# Designing a minibinder against an Activator of Hsp90 ATPase homologue 1/2-like protein

The target is an Activator of Hsp90 ATPase homologue 1/2-like C-terminal domain-containing protein.

Target sequence: MTAAASIMPEPVRKSITVEAPVERAFEVFTSEFGTWWPATHSIGSSPLKNAVFEPRTGGRWYEIGEDGSECEWGEVLAWEKPTRLVLAWRIGVDWRYDPNLLTEVEVRFIQVGESSTRVELEHRLLENMGDKATAARETFSSPGGWPGLLAAYANKVKAA

Starting binder: SMREFYKKVEKYAKEGDFKKLLKLFKKMDKLPYWQAPISKSQVGEYFGKDSKEYKALEKLFEKHEKKAEKELKKALQ

Here is the predicted structure of the unmutated complex.
Amino acid sequence: MTAAASIMPEPVRKSITVEAPVERAFEVFTSEFGTWWPATHSIGSSPLKNAVFEPRTGGRWYEIGEDGSECEWGEVLAWEKPTRLVLAWRIGVDWRYDPNLLTEVEVRFIQVGESSTRVELEHRLLENMGDKATAARETFSSPGGWPGLLAAYANKVKAA
Amino acid sequence: SMREFYKKVEKYAKEGDFKKLLKLFKKMDKLPYWQAPISKSQVGEYFGKDSKEYKALEKLFEKHEKKAEKELKKALQ
């Protein structure tokens, strides 16, 4: 096996169009995050109660269990309401928080109609997962990764 | 949680208990947002990519992915 083809996976890039103007698309993605993030996509040992972004650059990105426990996922690297959000995702393939691991999730919101917004997501720096970078990309690009999460988000936008 | 599912997958893979591993993945097919807690390449690290165990899990992953892709298309209109 050569090292060249499997060491530096491309970013995961997904886009969808949601039925809302850009301000609402951003609001649902951010302040209403915990209402559409699936309970199965948690890392804590208690059932998931909520998941939140603190709404500012440098804010926390974390989950809250029903027992009151908190599990860090990462932080907000850029909060450019209503068009751009950049997050640090610091969870390894073993679903554990690692403060020395940096991958970035960038989400851009582009209004394309009166009630229509294109949402473009890029999860990059996967090479920072080391020898697990290919596995991370497989996970995030799978139907239960970003594609399914964005579908849940789009359905929340539509139901609102 | 994904961590708890990953721990079970890791345990069953290390024990070579393919029956329990297959049952676990089949239970996940019932979840509203199917997500394997481990990638195909990670499964290959435990069983070997030429093994019948890996090939059986690969077929299961492909089946789940096709089902999930159909559901994603429906959800996204």
């Amino acid at each position: 096996m050569t090292a060249a083809a499997s060491i530096m996976p491309e970013p995961v890039r997904k886009s969808i169009t949601v039925e809302a103007p850009v301000e609402r698309a951003f609001e649902v993605f951010t302040s209403e995050f915990g209402t559409w993030w699936p309970a199965t996509h948690s890392i804590g040992s208690s059932p998931l109660k909520n998941a939140v972004f603190e709404p500012r650059t440098g804010g926390r990105w974390y989950e809250i269990g029903e027992d009151g426990s908190e599990c860090e996922w990462g932080e907000v690297l850029a909060w450019e309401k209503p068009t751009r959000l950049v997050l640090a995702w610091r969870i390894g393939v073993d679903w554990r928080y690692d403060p020395n691991l940096l991958t970035e999730v960038e989400v851009r919101f582009i209004q394309v109609g009166e009630s229509s917004t294109r949402v473009e997501l890029e999860h990059r720096l996967l090479e920072n997962m080391g020898d697990k970078a290919t596995a991370a990309r497989e996970t995030f690009s799978s139907p239960g990764g970003w594609p399914g999460l964005l579908a849940a988000y789009a359905n929340k936008v539509k139901a609102a | 949680s994904m961590r708890e599912f990953y721990k079970k997958v890791e345990k069953y893979a290390k024990e070579g208990d393919f029956k329990k591993l297959l049952k676990l993945f089949k239970k996940m097919d019932k979840l509203p947002y199917w997500q394997a807690p481990i990638s195909k390449s990670q499964v290959g690290e435990y069983f070997g990519k030429d093994s019948k165990e890996y090939k059986a899990l690969e077929k299961l992953f492909e089946k789940h992915e096709k089902k999930a892709e159909k559901e994603l298309k429906k959800a996204l209109q």

Every structure and binding outcome here is computed rather than measured.

## Aspartate in place of Lys7, asparagine in place of Gln35

The binder's Lys7, in helix 1, sits near the target's like-charged Arg96. Loop residue Gln35 touches target His41 and Gly144 and hydrogen-bonds to Ser142 and the Gly145 backbone. Do these replacements improve predicted recognition of the target?

Yes, and this mutant becomes the parent. Asp7 forms a salt bridge with Arg96, while the shorter Asn35 hydrogen-bonds to target His41 and the Thr40 backbone. Turning repulsion into attraction plausibly helps, but neither replacement can be credited alone.

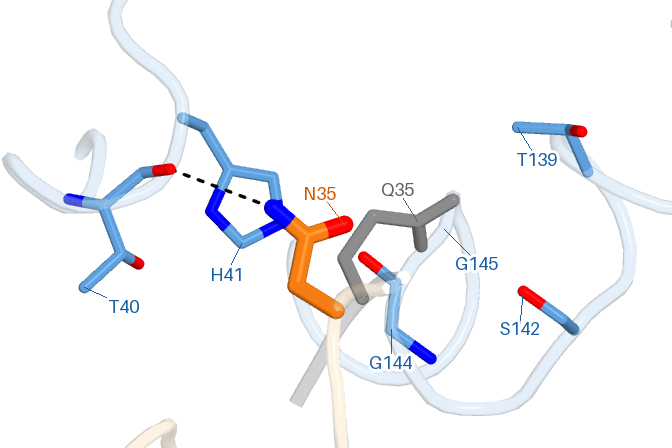
Asparagine in place of Gln35, with the old side chain gray, the new one orange, and target residues including Thr40, His41 and Gly144 blue. In every panel, a dashed line is a polar contact in that particular model; only those that persist from model to model count as bonds in the text.

## Glutamate in place of Asn35

The parent's Asn35 bonds to target Thr40 and His41 and touches Gly144. Is glutamate here expected to enhance or reduce affinity?

It is expected to reduce it, so Asn35 stays. Glu35 still hydrogen-bonds to Thr40 and His41 but leaves Gly144. A short, neutral amide may fit this spot better than a longer, charged group.

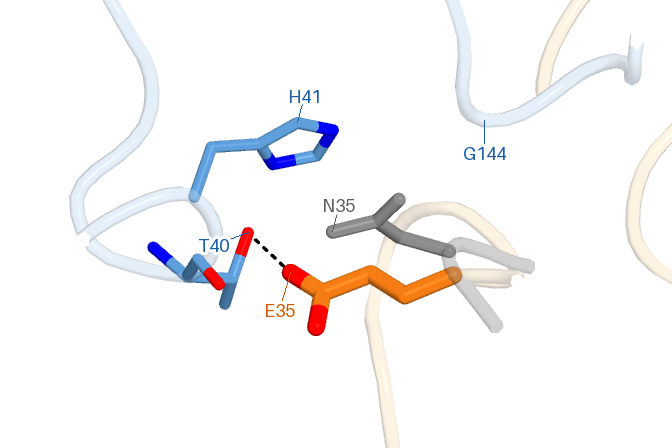
Glutamate in place of Asn35, with target Thr40, His41 and Gly144.

## Arginine in place of Tyr33, phenylalanine in place of Ile38

In the binder's loop, Tyr33 lies against target Pro143, Gly148 and Ala151 and shares a backbone hydrogen bond with Gly144. Ile38 only grazes target Thr139. Is predicted binding enhanced in this mutant?

No, it is diminished. Arg33 retains only the Gly148 contact, and Phe38 adds none. This largely nonpolar patch probably suits a ring better than a charge, though Phe38 may share the blame.

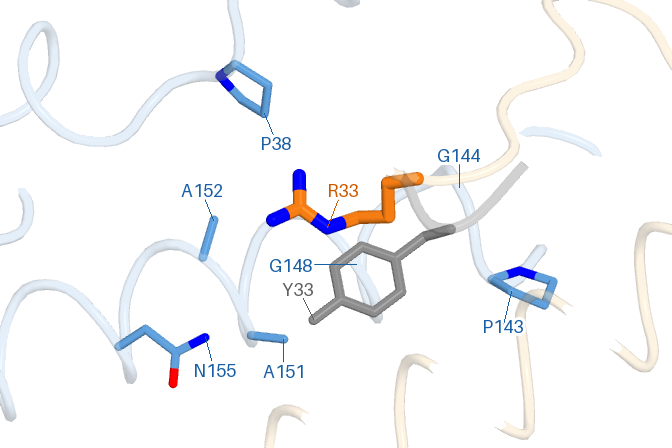
Arginine in place of Tyr33, with target residues including Pro143, Gly148 and Ala151.

## Aspartate in place of Tyr6, lysine in place of Ala36

The binder's Tyr6, in helix 1, rests against target Asp94 and Trp95, while loop residue Ala36 brushes Thr139. Does this mutant bind better or worse than the parent in the model?

Worse. Asp6 touches only Trp95, and Lys36 finds no stable partner. Trading a ring for a negative charge near Asp94 could be costly, but the two effects cannot be separated.

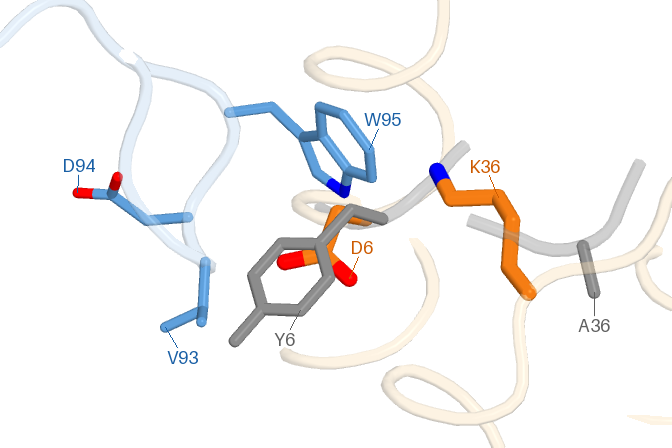
Aspartate in place of Tyr6 and lysine in place of Ala36, with target Val93, Asp94 and Trp95.

## Aspartate in place of Glu4, phenylalanine in place of Tyr6

In binder helix 1, Glu4 meets target Ser45, and Tyr6 meets Asp94 and Trp95. Do these replacements weaken or strengthen predicted binding?

Neither; it holds steady, and the parent is kept. Asp4 scarcely reaches Ser45, while Phe6 preserves both of tyrosine's contacts, suggesting that the hydroxyl is dispensable.

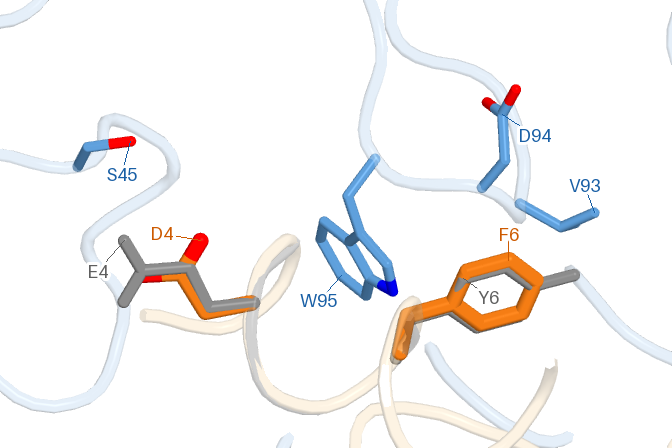
Aspartate in place of Glu4 and phenylalanine in place of Tyr6, with target Ser45, Asp94 and Trp95.

## Tryptophan in place of Leu76

The binder's Leu76, at the end of helix 4, touches Ile16 on a target strand. Is tryptophan here good or bad for predicted binding?

Bad. Trp76 reaches target Lys14, Ile16, Pro147 and Ala151, but binder Tyr33 loses its Ala151 contact and its backbone bond to Gly144. The bulky ring may gain its contacts at the loop's expense.

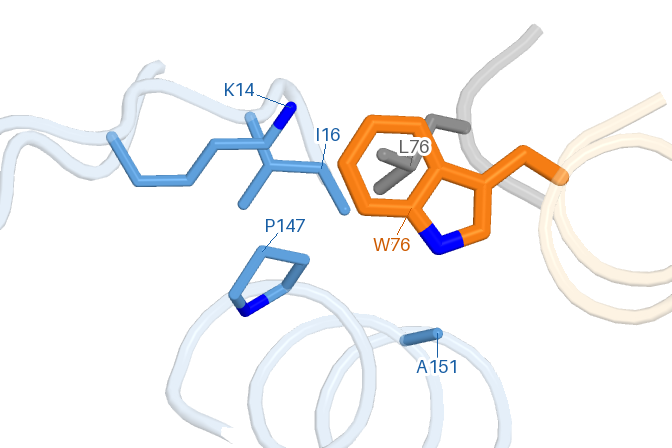
Tryptophan in place of Leu76, with target Lys14, Ile16, Pro147 and Ala151.

## Threonine in place of Leu31

The binder's loop residue Leu31 leans on target Thr40. Does threonine here improve modelled recognition?

Yes, and this mutant is the new parent. Thr31 keeps the Thr40 contact, and binder Glu69 now meets target Pro143. A compact, branched side chain may seat the loop better, although the contacts offer little explanation.

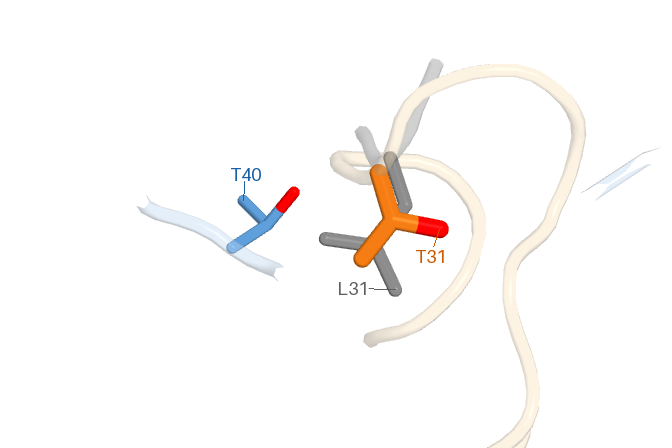
Threonine in place of Leu31, with target Thr40.

## Alanine in place of Thr31

The parent's Thr31 sits against target Thr40. Is alanine here expected to enhance or reduce affinity?

A large reduction is expected. Ala31 hardly reaches Thr40, binder Pro32 loses that contact too, and binder Tyr33 and Glu69 leave target Pro143. Alanine seems too small to support the loop.

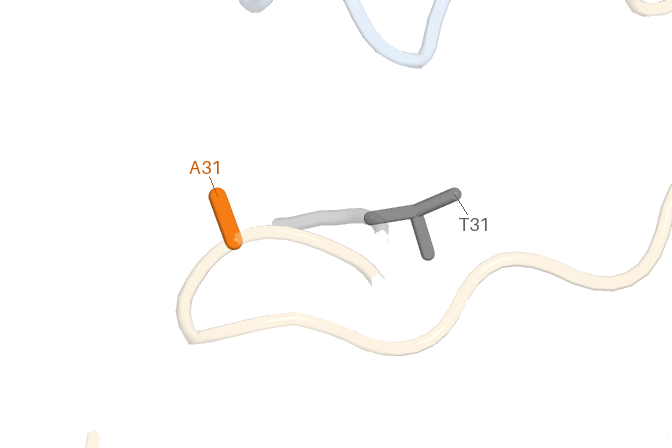
Alanine in place of Thr31, with the old binder laid onto the new pose and no target residue near enough to draw.

## Phenylalanine in place of Met2, alanine in place of Ser41

The binder's Met2, in helix 1, touches target His41 and Trp95 and makes a backbone hydrogen bond with Ser42. Binder Ser41, in helix 3, hydrogen-bonds to target Glu138. Is predicted binding enhanced in this mutant?

No, it is greatly diminished. Phe2 keeps methionine's contacts and adds target Thr40, but binder Pro32 loses Thr40, and Ala41 no longer bonds to Glu138. Either crowding or the missing bonds could be responsible.

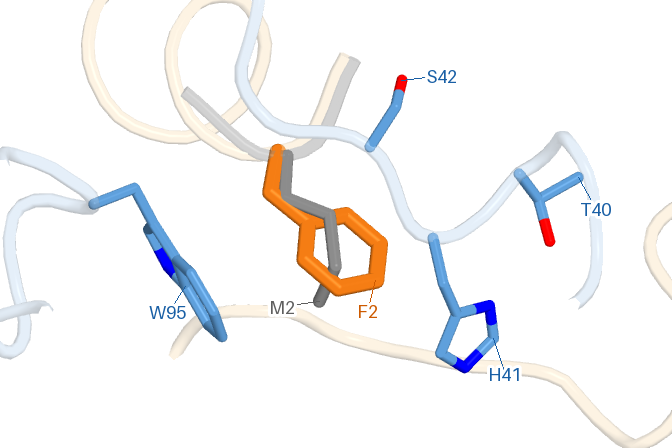
Phenylalanine in place of Met2, with target Thr40, His41, Ser42 and Trp95.

## Leucine in place of Glu4

The parent's Glu4 lies beside target Ser45. Does leucine here leave predicted binding better or worse?

Better, and Leu4 is carried forward in the parent. It touches the same Ser45, while binder Tyr6 loses a contact with target Val93. The contacts do not explain the gain; shedding a charge or stabilizing helix 1 might contribute.

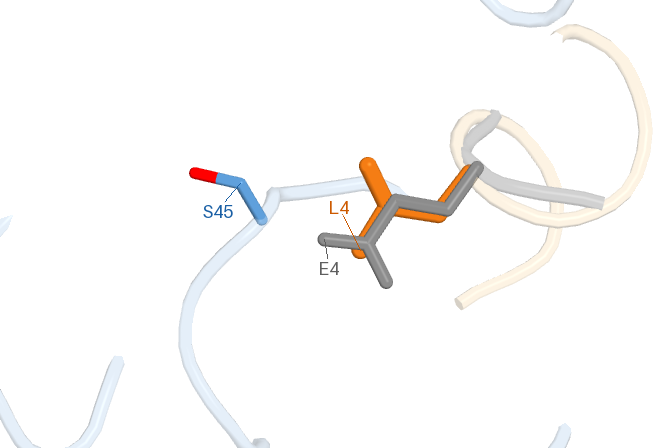
Leucine in place of Glu4, with target Ser45.

## Threonine in place of Met2, alanine in place of Ser41

The binder's Met2 lies against target His41 and Trp95, and its Ser41 bonds to target Glu138. Does this pair of replacements weaken or strengthen modelled binding?

It weakens it sharply. Thr2 hydrogen-bonds to the target backbone at Thr40 and Ser42 but gives up His41, and Ala41 loses the Glu138 bonds. The new polar contacts apparently cannot offset these losses, whose separate costs are unknown.

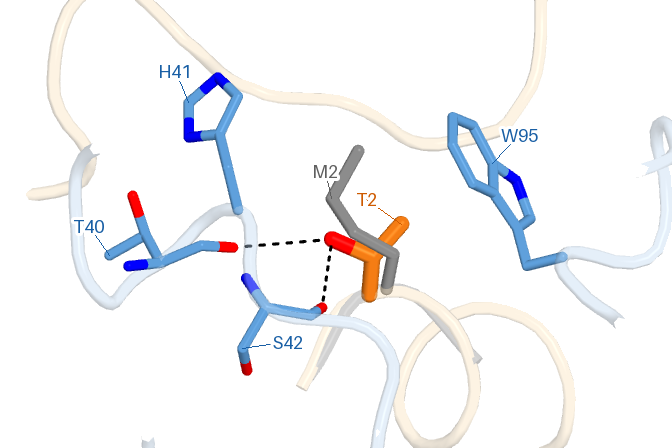
Threonine in place of Met2, with target Thr40, His41, Ser42 and Trp95.

## Phenylalanine in place of Met2

Here only the binder's Met2, the neighbor of target His41 and Trp95, changes. Is that good or bad for predicted binding?

Very bad, even with binder Ser41 intact. Phe2 again adds target Thr40, while the binder's loop loses contacts: Pro32 with Thr40, Tyr33 with Pro143, and Asn35's hydrogen bond with His41. A rigid ring probably disturbs a space that flexible methionine fits.

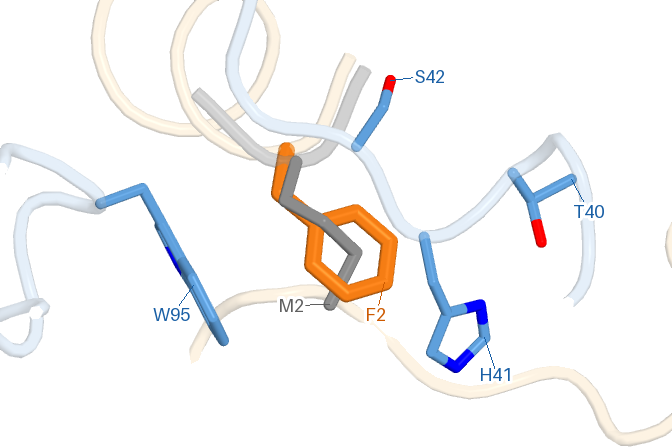
Phenylalanine alone in place of Met2, with target Thr40, His41, Ser42 and Trp95.

## Phenylalanine in place of Pro37

The binder's loop residue Pro37 rests against target Trp95 and hydrogen-bonds to it through the backbone. Does phenylalanine here improve predicted recognition?

No, recognition worsens. Phe37 keeps the hydrogen bond but leans on target Thr40 instead, and binder Pro32 loses its own Thr40 contact. Proline likely both shapes the loop and fits the face of the tryptophan.

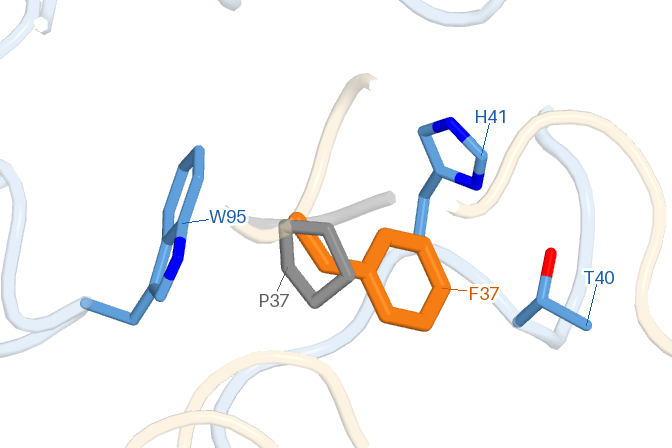
Phenylalanine in place of Pro37, with target Thr40, His41 and Trp95.

## Serine in place of Thr31

The parent's Thr31 touches target Thr40. Is serine, one methyl group smaller, expected to enhance or reduce affinity?

It is expected to reduce it greatly. Ser31 only skims Thr40, binder Pro32 loses it, and binder Tyr33 leaves target Pro143 and Ala151. Together with alanine, this suggests that threonine's methyl matters and a hydroxyl alone is insufficient.

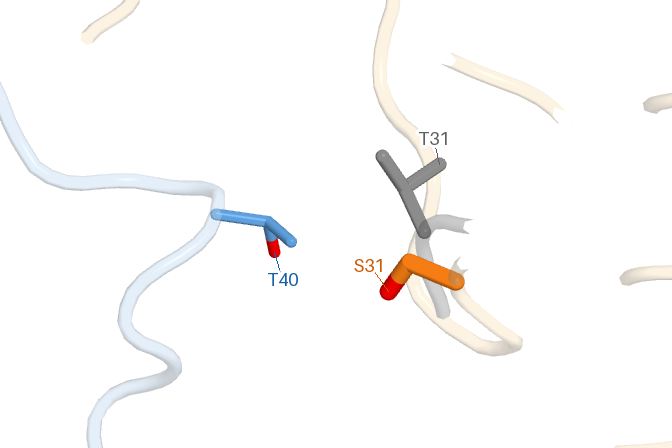
Serine in place of Thr31, with target Thr40.

## Leucine in place of Ala36

The binder's Ala36 makes only glancing contact with target Thr139. Is predicted binding enhanced by leucine here?

No, it falls steeply. Leu36 has no lasting target contact, and binder Pro32, Tyr33 and Asn35 each lose an interaction. As may also be true of lysine, the larger side chain seems to unsettle the loop.

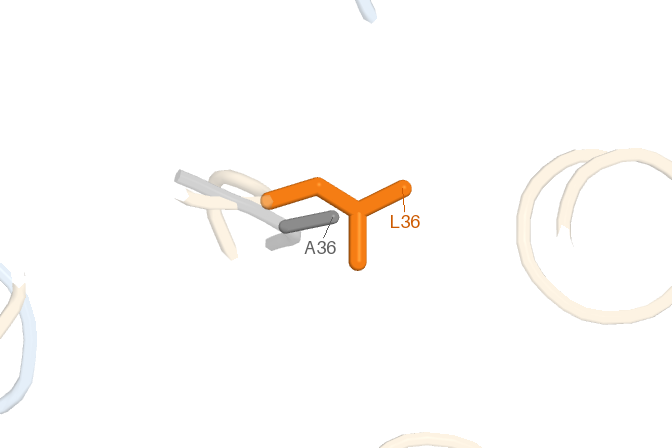
Leucine in place of Ala36, with no target residue near enough to draw.

## Phenylalanine in place of Met2, leucine in place of Ala75

The binder's Met2 contacts target His41 and Trp95, whereas Ala75, in helix 4, has no consistent partner. Is this mutant predicted to bind better or worse than the parent?

Far worse. Leu75 reaches target Ala151, but Phe2 again meets Thr40, which binder Thr31 now loses. Phe2 was damaging alone and could account for this, leaving the effect of Leu75 uncertain.

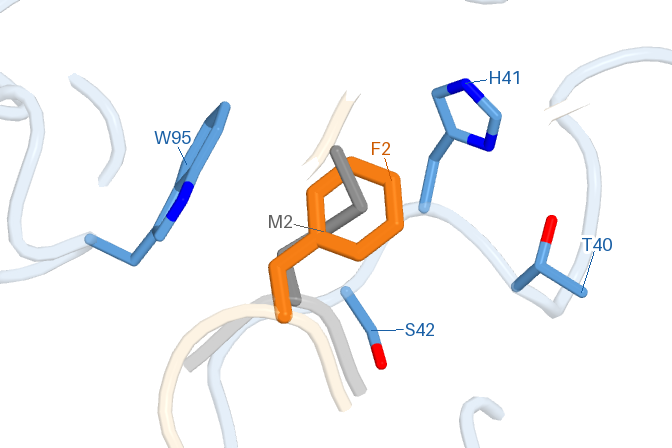
Phenylalanine in place of Met2 in the Leu75 mutant, with target Thr40, His41, Ser42 and Trp95.

## What this target wants from a binder

The best design carries Leu4, Asp7, Thr31 and Asn35. It is predicted to bind far better than the starting binder, with a confidently modelled interface.

Final binder: SMRLFYDKVEKYAKEGDFKKLLKLFKKMDKTPYWNAPISKSQVGEYFGKDSKEYKALEKLFEKHEKKAEKELKKALQ

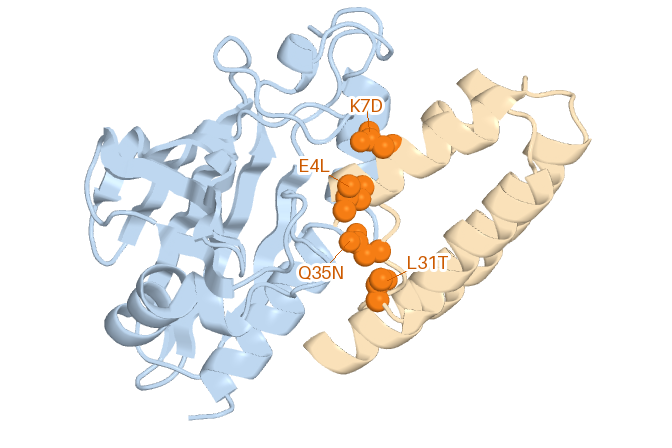
The final complex, with the target pale blue, the binder pale orange, and side chains that differ from the start as orange spheres.

In binder helix 1, the predictions favor flexible methionine at position 2 against target His41 and Trp95, and leucine at 4 beside Ser45. They are also consistent with an aromatic ring at 6 over Asp94 and Trp95, and a negative charge at 7 facing Arg96.

In the binder's loop, they favor threonine at 31 against target Thr40, a short amide at 35 by His41, a small residue at 36, and proline at 37 against Trp95. Tyrosine at 33 appears suited to the Pro143, Gly148 and Ala151 patch.

Farther along, binder Ser39 and Ser41 hydrogen-bond to target Glu138, Glu45 pairs with Lys132, and Leu72 and Leu76 cover Pro143, Pro147, Ile16 and Ala151. Of these, only Leu76 is tested alone.

The predictions argue against added bulk at binder positions 2, 36, 37 and 76, alanine or serine at 31, and glutamate at 35. Extra contacts from a large side chain tend not to help when the binder's loop loses its own.